# Tuning a minibinder against a phage tail assembly protein

The surface this binder covers is a patch of helices and connecting loops on a phage tail assembly protein. Aromatic and other nonpolar side chains lie across it, with charged residues between and around them. The binder is a helical miniprotein of 69 residues.

Target sequence, possibly one domain of the full protein: MDYPSENIQIALYTPVTLPDGTRIEQITLREPRVRDRIAFAKDHGQEEEKEARMIAALCNLTEQDIWLLTAADYIQLTDAFNVFMLPPEKRMKSGS

Starting binder: QPRSRSYEELVEALAEIARRQGIPDPERKVRRMLRRPSPRFIEKLKELSEKELEYMFRNYALWFAIFRQ

A model of the two together, with the target as the first chain:
């Protein structure tokens, strides 16, 4: 059972084809929850690697899927994560 | 209010929030924190009120444990 949460939709500058042949042009990043913070805190990897794993989980993708993105699109995803650190009323421009 | 903070005003506002929470060397640690987000996100932070910055500060610091000893 999932609780209601907010999502941010990100249009990729450079669409990618996943290993299974699926083409994605848009990624949905879900609102982080306490379980996501705990998973991040327990991750012992390098800072950049654990960030990518966290971003992948929030996007319902694998870390390998995230590695296929351009740097510019990855920055869009990390910006979307950071939007959830803002008060809800300040999140509008990044999510829409 | 349409007025946005300068970068140095943003540092000062966040440093004051950190100082009130007992964080030592707050300006230096805030500057380190501000190296993580993209420049675009920094511009968004410059537009926040003091209460909104405090909200953001608590969430961000909690997530990344930036100010722990």
């Amino acid at each position: 059972m999932d609780y209601p949460s907010e999502n941010i939709q990100i249009a990729l500058y450079t669409p990618v084809t996943l290993p299974d042949g699926t083409r994605i042009e848009q990624i949905t990043l879900r609102e982080p929850r306490v379980r996501d913070r705990i998973a991040f805190a327990k991750d012992h990897g390098q800072e950049e690697e654990k960030e990518a794993r966290m971003i992948a989980a929030l996007c319902n993708l694998t870390e390998q899927d995230i590695w296929l993105l351009t740097a510019a699109d990855y920055i869009q995803l990390t910006d979307a994560f950071n939007v959830f650190m803002l008060p809800p009323e300040k999140r509008m421009k990044s999510g829409s | 209010q349409p007025r946005s903070r300068s970068y140095e005003e943003l540092v000062e506002a966040l440093a004051e929030i950190a100082r009130r929470q007992g964080i030592p060397d707050p300006e230096r640690k805030v500057r380190r924190m501000l190296r993580r987000p993209s420049p675009r996100f920094i511009e968004k932070l410059k537009e926040l009120s003091e209460k909104e910055l405090e909200y953001m500060f608590r969430n961000y610091a909690l997530w990344f444990a930036i100010f722990r000893q």

Every structure and binding outcome here comes from computer prediction, and none has been measured.

In the starting model, W63 and F64 on the binder's fourth helix sit against target F40 and F81. Binder F41 and K44, on the third helix, join Y55 and M56, on the fourth, around target L86. Polar contacts link binder R36 to target E47 and E51, S38 to target D79, E52 to target K90, and N59 to the backbone of target M85.

Each candidate is built from the best design so far, called the reference, and compared with it. Changes always refer to binder residues.

## 1. Candidate E52K

We begin with E52K, and predicted binding deteriorates relative to the reference. Binder E52 lies against target P87 and K90, forming a salt bridge with K90 while sitting close to the like-charged E89. Lysine keeps the packing but switches partners, pairing with E89 instead. The two salt bridges are apparently not equivalent, and the acid facing K90 stays.

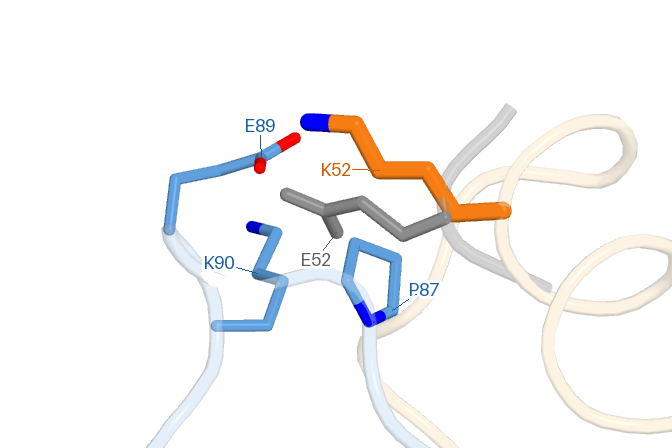
E52K beside target P87, E89 and K90, with the old side chain in gray, the new one in orange and target residues in blue. Dashes in these pictures mark polar contacts in a single prediction; the text follows the consensus of the predictions, so the two can differ.

## 2. Candidate F41N

With F41N in place, predicted binding falls sharply. The phenylalanine on the third helix rests against target N82 and L86, and with asparagine there the binder can no longer be placed reliably on the target. A small polar amide is probably a poor substitute for a ring covering a leucine.

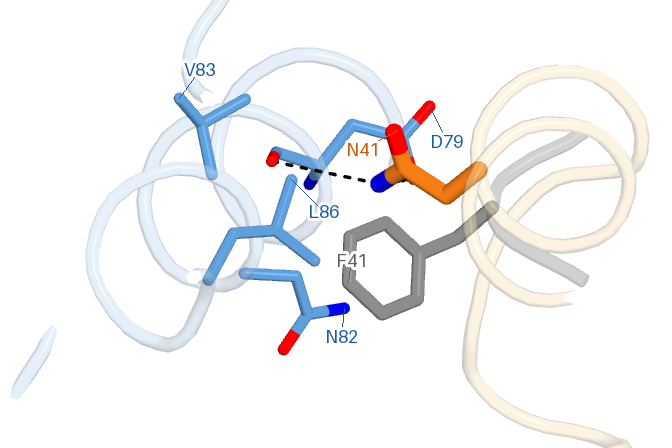
F41N with target D79, N82, V83 and L86.

## 3. Candidate Y55D

Y55D brings a predicted loss of affinity. Binder Y55 spreads over target L86 and P87, whereas aspartate only grazes P87. Binder Y60 picks up a contact with target M85, but the design is still worse overall. The likely cost is trading a broad ring for a short, charged group beside two nonpolar residues.

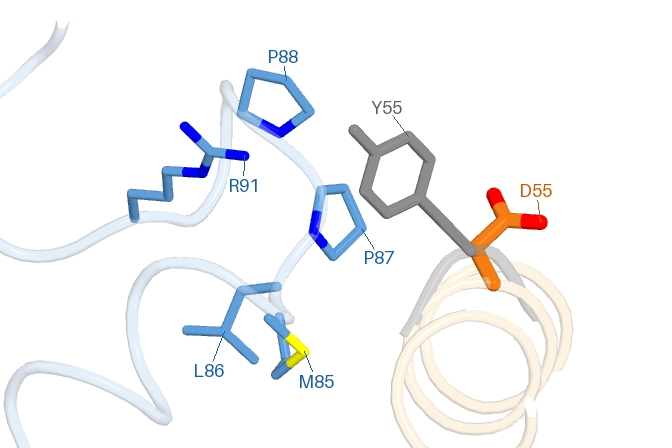
Y55D near target M85, L86 and P87.

## 4. Candidate F41L+K44I

Introduced together, F41L+K44I severely compromise the modelled affinity. In the reference, both third-helix residues touch target L86, and F41 also meets N82. The replacements are hydrophobic, yet no dependable bound arrangement emerges. Either change could be responsible, but greasy side chains alone evidently do not secure this patch.

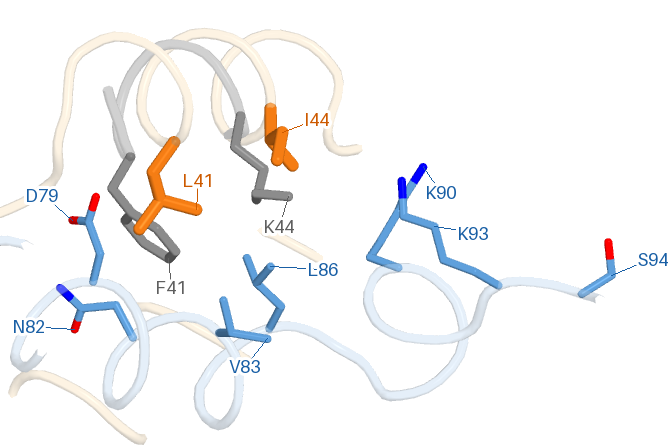
F41L+K44I with target N82, V83, L86 and K90.

## 5. Candidate E52S+Y60H

For E52S+Y60H, computed binding is weaker than the reference's. Serine still touches target P87 but gives up both the packing and the salt bridge with K90. Histidine at 60 skims target N82 and M85, much as tyrosine does, and binder L62 loses its contact with target R37. The missing salt bridge fits the E52K result, though this pair does not isolate its effect.

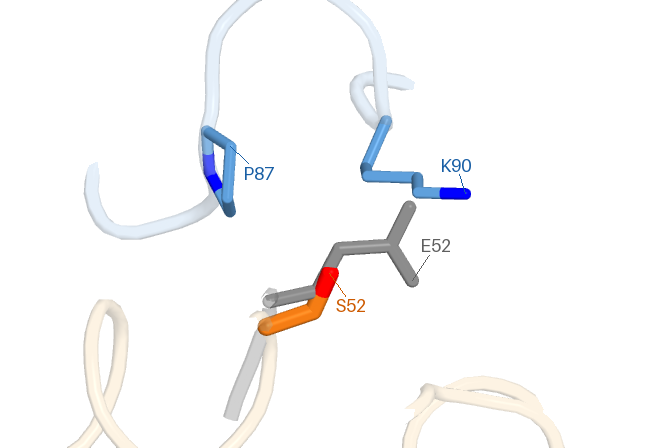
E52S next to target P87 and K90.

## 6. Candidate K44R

With K44R in place, predicted binding rises. Lysine leans against target L86, while arginine reaches the backbone of target K90 and R91 and hydrogen bonds to both. Its guanidinium group offers a fan of donors well suited to backbone carbonyls, which plausibly explains how a positive residue helps in such a basic stretch of the target. K44R joins the reference.

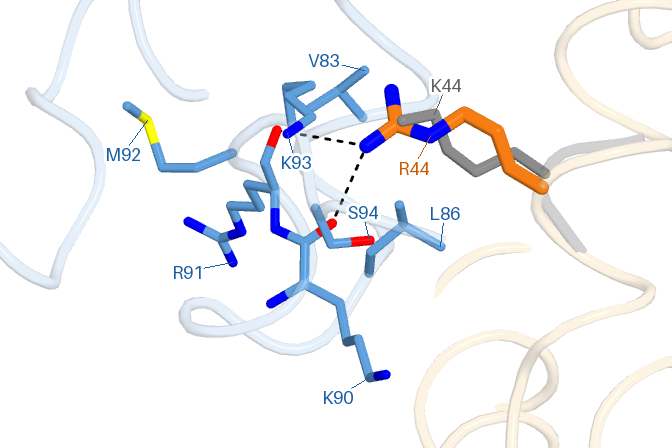
K44R with target L86, K90, R91 and K93.

## 7. Candidate R40Y

The predicted outcome of R40Y is a loss of affinity. Binder R40, on the third helix, only brushes target D79, and tyrosine finds no lasting partner. Nearby, binder R36 loses its salt bridge to target E47. Removing a positive charge near an acid may matter, but such faint direct contacts leave the cause uncertain.

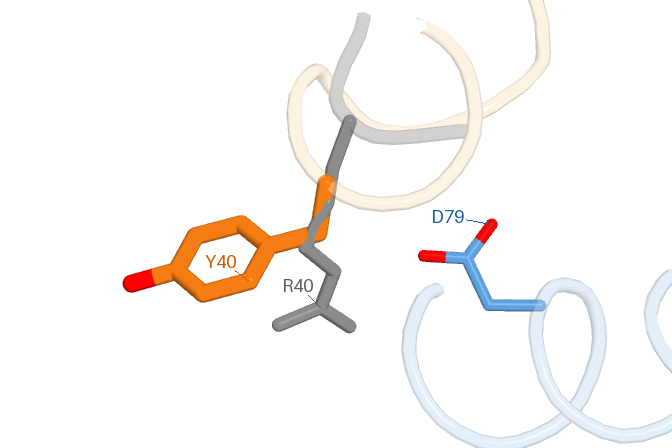
R40Y near target D79.

## 8. Candidate E52D+M56F

Introduced into the fourth helix, E52D+M56F improve the computed affinity. Aspartate preserves the glutamate's relationships: packing with target P87 and K90, the salt bridge to K90 and the closeness to E89. Phenylalanine extends the methionine's contact with target L86 to include M85.

The wider nonpolar contact is a tempting explanation, but neither change is tested alone. The gain comes even though binder R36 loses its bridge to target E47, so that bridge appears dispensable. Both changes enter the reference.

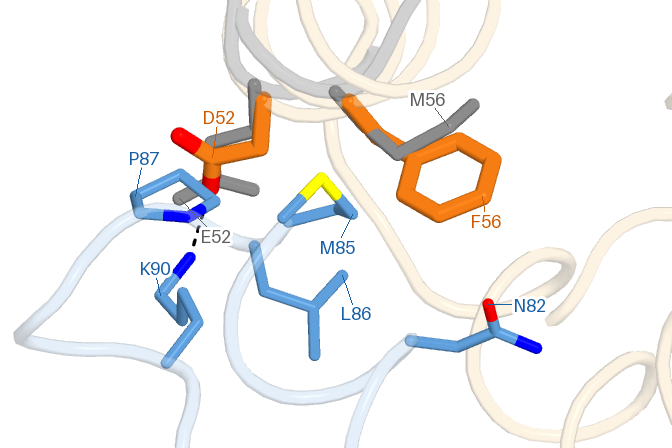
E52D+M56F with target M85, L86, P87 and K90.

## 9. Candidate F56K

Next comes F56K, and predicted binding deteriorates badly. The ring that covers target M85 and L86 gives way to a flexible, charged chain, and the model no longer settles on a trustworthy complex. Methionine and phenylalanine both support a bound structure here, which suggests that the position needs to be nonpolar.

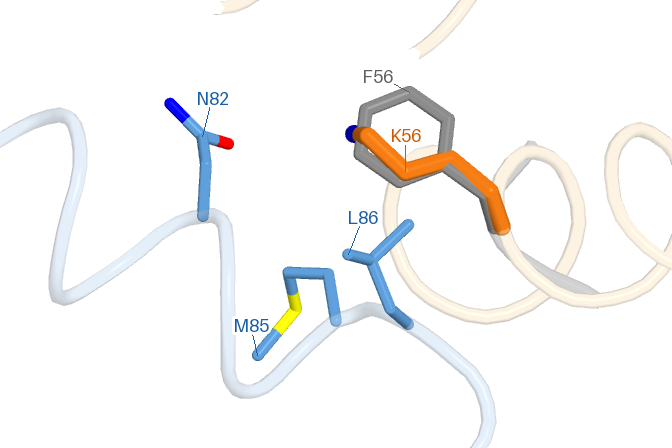
F56K facing target N82, M85 and L86.

## 10. Candidate P37H

With P37H in place, modelled binding falls. Binder P37 sits in the loop before the third helix, just within reach of target N82. Histidine makes fuller contact with N82, so the interface contacts do not explain the decline. Touching more of the target is no guarantee of a better design.

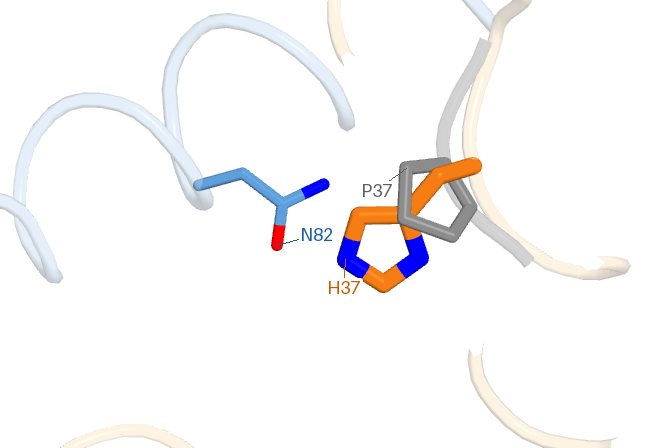
P37H beside target N82.

## 11. Candidate P37K+F56D

P37K+F56D leads to a large predicted loss of affinity. One change puts a charge in the loop near target N82, and the other replaces the ring over target M85 and L86 with an acid. The resulting complex is too uncertain to read contacts from. Given F56K, a charge at 56 could account for this, while the effect of lysine at 37 remains unknown.

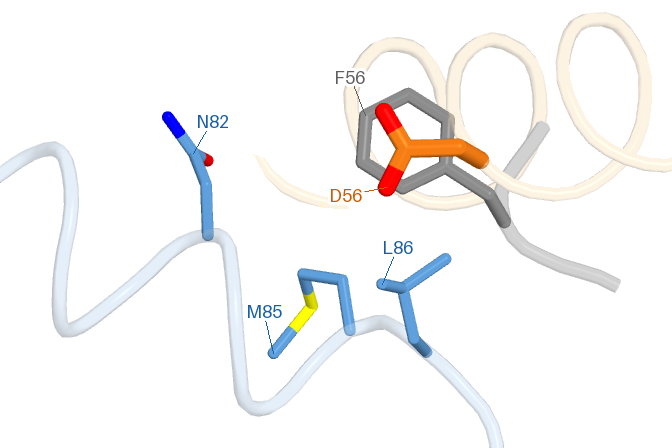
F56D with target N82, M85 and L86.

## 12. Candidate R40Y+F41Y

Introduced as a pair, R40Y+F41Y heavily compromise the expected affinity. In the current reference, binder F41 touches target N82, V83 and L86. Tyrosine adds a hydrogen bond to the N82 backbone but loses V83, and binder N59 loses its hydrogen bond to the backbone of target M85. Position 40 merely swaps a glancing contact with target Y13 for one with D79.

R40Y alone is already unfavorable on an earlier reference. The larger drop here hints that the extra hydroxyl at 41 also fits poorly.

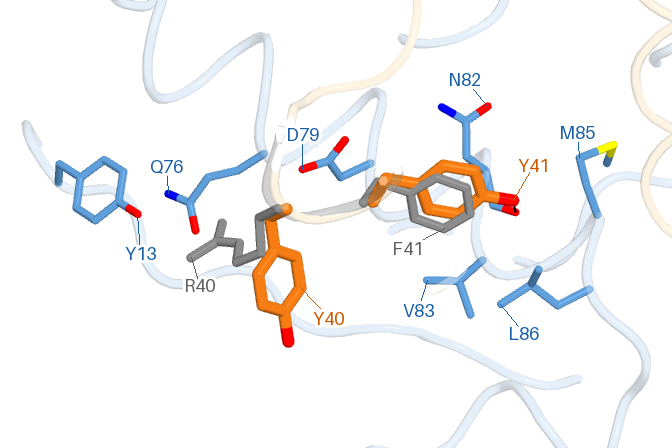
R40Y+F41Y with target Y13, D79, N82, V83 and L86.

## 13. Candidate D52H+W63L

For D52H+W63L, computed binding is far weaker than the reference's. Binder W63 nestles among target P32, D36, R37, F40, M54, F81 and M85, and leucine retains only R37. Histidine at 52 keeps its packing with target P87 and K90 but exchanges the K90 salt bridge for a hydrogen bond to E89. Vacating the tryptophan's pocket looks like the greater cost, although both changes may contribute.

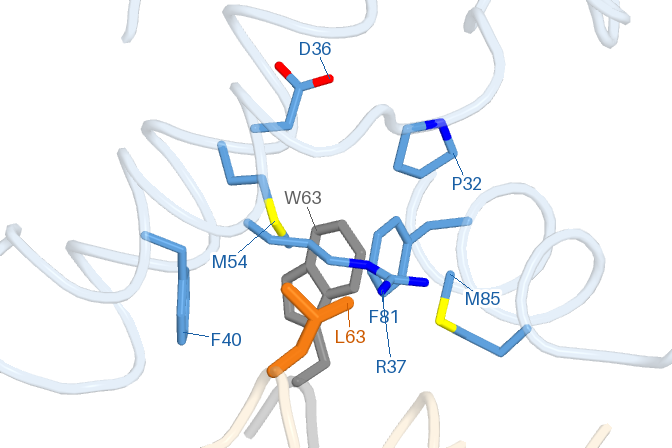
W63L among target P32, D36, R37, F40, M54, F81 and M85.

## 14. Candidate R36K

With R36K in place, predicted binding stays about level. Binder R36, on the second helix, forms a salt bridge with target E51, and lysine does the same. Either positive group seems adequate for this acidic partner. With no clear gain, the reference keeps arginine.

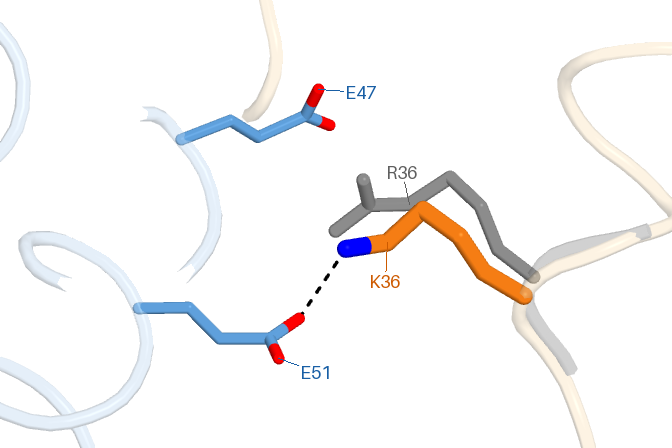
R36K near target E47 and E51.

## 15. Candidate P37I

P37I yields a predicted gain of affinity. Like proline, isoleucine makes only light contact with target N82. The new contact appears elsewhere, as binder L48 settles against target L86. A branched nonpolar residue may adjust the loop and the seating of the following helix in a way histidine does not, though that is an inference. P37I is carried into the reference.

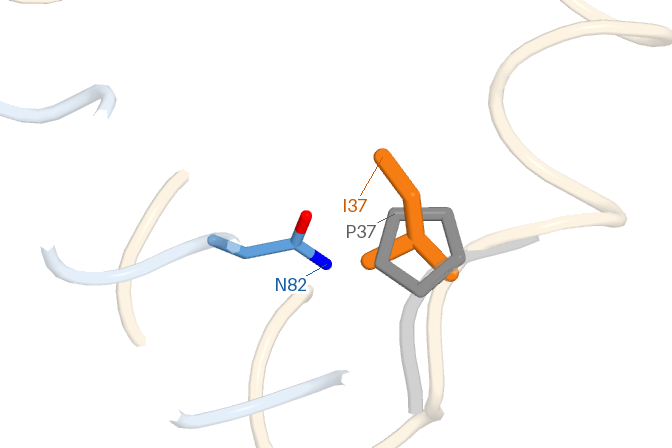
P37I next to target N82.

## 16. Candidate E47Q

Introduced into the binder's third helix, E47Q leaves the modelled affinity roughly conserved. Binder E47 forms a salt bridge with target K93, while neutral glutamine has no persistent target contact. Binder R44 also loses its hydrogen bond to the backbone of target R91. These polar contacts at the edge of the site seem to be worth little, perhaps because water competes for them. The reference keeps glutamate.

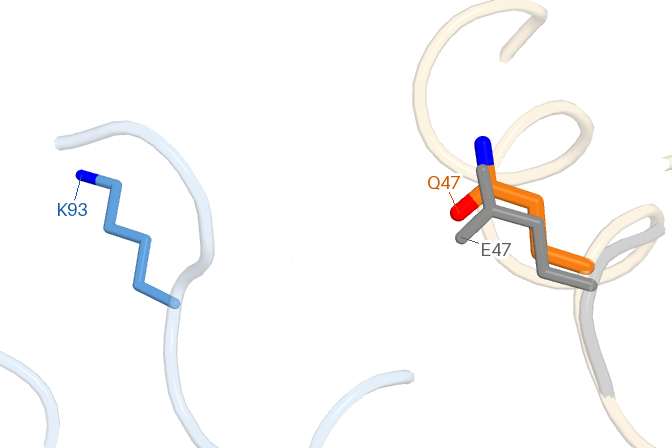
E47Q near target K93.

## 17. Candidate F41W+L45Y

With F41W+L45Y, predicted binding deteriorates steeply. Tryptophan keeps target V83 and L86 but touches D79 in place of N82. Tyrosine at 45 makes firmer contact with L86 than leucine does. Meanwhile, binder R44 loses its hydrogen bonds to the backbone of target K90 and R91, and binder Y60 loses contact with N82. The added bulk on the third helix may push its neighbors out of position, though the two changes cannot be judged separately.

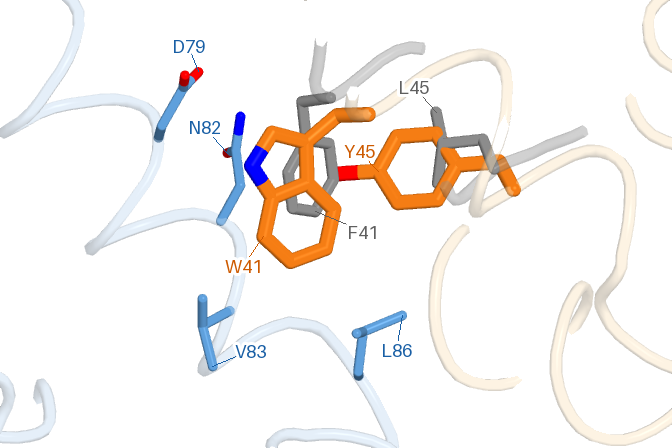
F41W+L45Y with target D79, N82, V83 and L86.

## 18. Candidate F64Y

With F64Y in place, computed binding stays roughly level. Binder F64 lies against target F40, M54 and F81. Tyrosine keeps the aromatic neighbors, loses M54 and uses its hydroxyl to hydrogen bond to target E51. The gain and loss may simply cancel, and the reference retains phenylalanine.

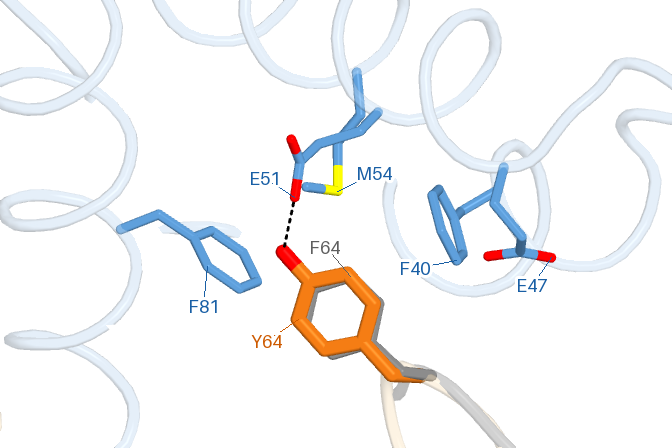
F64Y with target F40, E51, M54 and F81.

## What this target wants from a binder

The best design is candidate 15, which carries P37I+K44R+E52D+M56F. Its modelled complex is a confident one, and it is predicted to bind far better than the starting design.

Final binder: QPRSRSYEELVEALAEIARRQGIPDPERKVRRMLRRISPRFIERLKELSEKDLEYFFRNYALWFAIFRQ

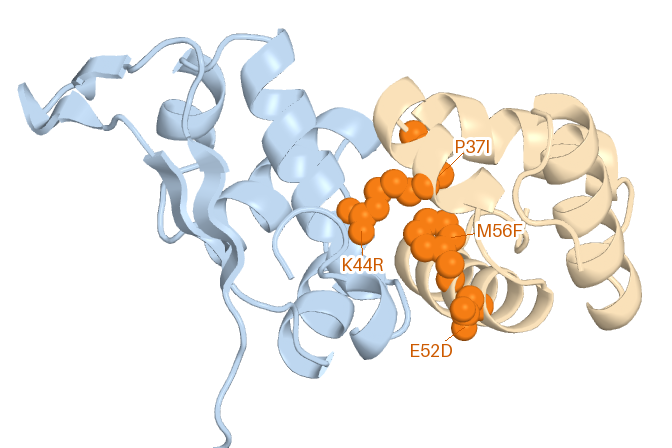
The final complex, with the target in pale blue, the binder in pale orange and the side chains that differ from the start as orange spheres.

The predictions favor aromatic coverage of two neighboring patches. In one, binder W63 fills the pocket around target F40, M54, F81 and M85, with phenylalanine or tyrosine beside it at 64. In the other, binder F41, Y55 and F56 surround target L86 and its neighbors, supported by L48. Position 41 looks especially selective: every candidate that replaces its phenylalanine fares far worse, although only asparagine is tested alone.

Around these patches, the models prefer arginine at binder position 44 to reach the backbone of target K90 and R91, and an acid at 52 to pair with K90. Either arginine or lysine at 36 serves target E51, while the charge at binder position 47 appears optional. In the loop, isoleucine at 37 beats proline, and histidine falls short of it. The final model also retains the hydrogen bonds from binder S38 to target D79 and from N59 to the M85 backbone, though neither position is varied.

The predictions argue against charges at binder positions 55 and 56, lysine at 52 and tyrosine at 40. They also suggest, from paired changes only, avoiding a smaller residue at 63 or extra bulk at 41 and 45. Throughout, a new hydrogen bond or salt bridge is worth judging alongside the contacts it displaces.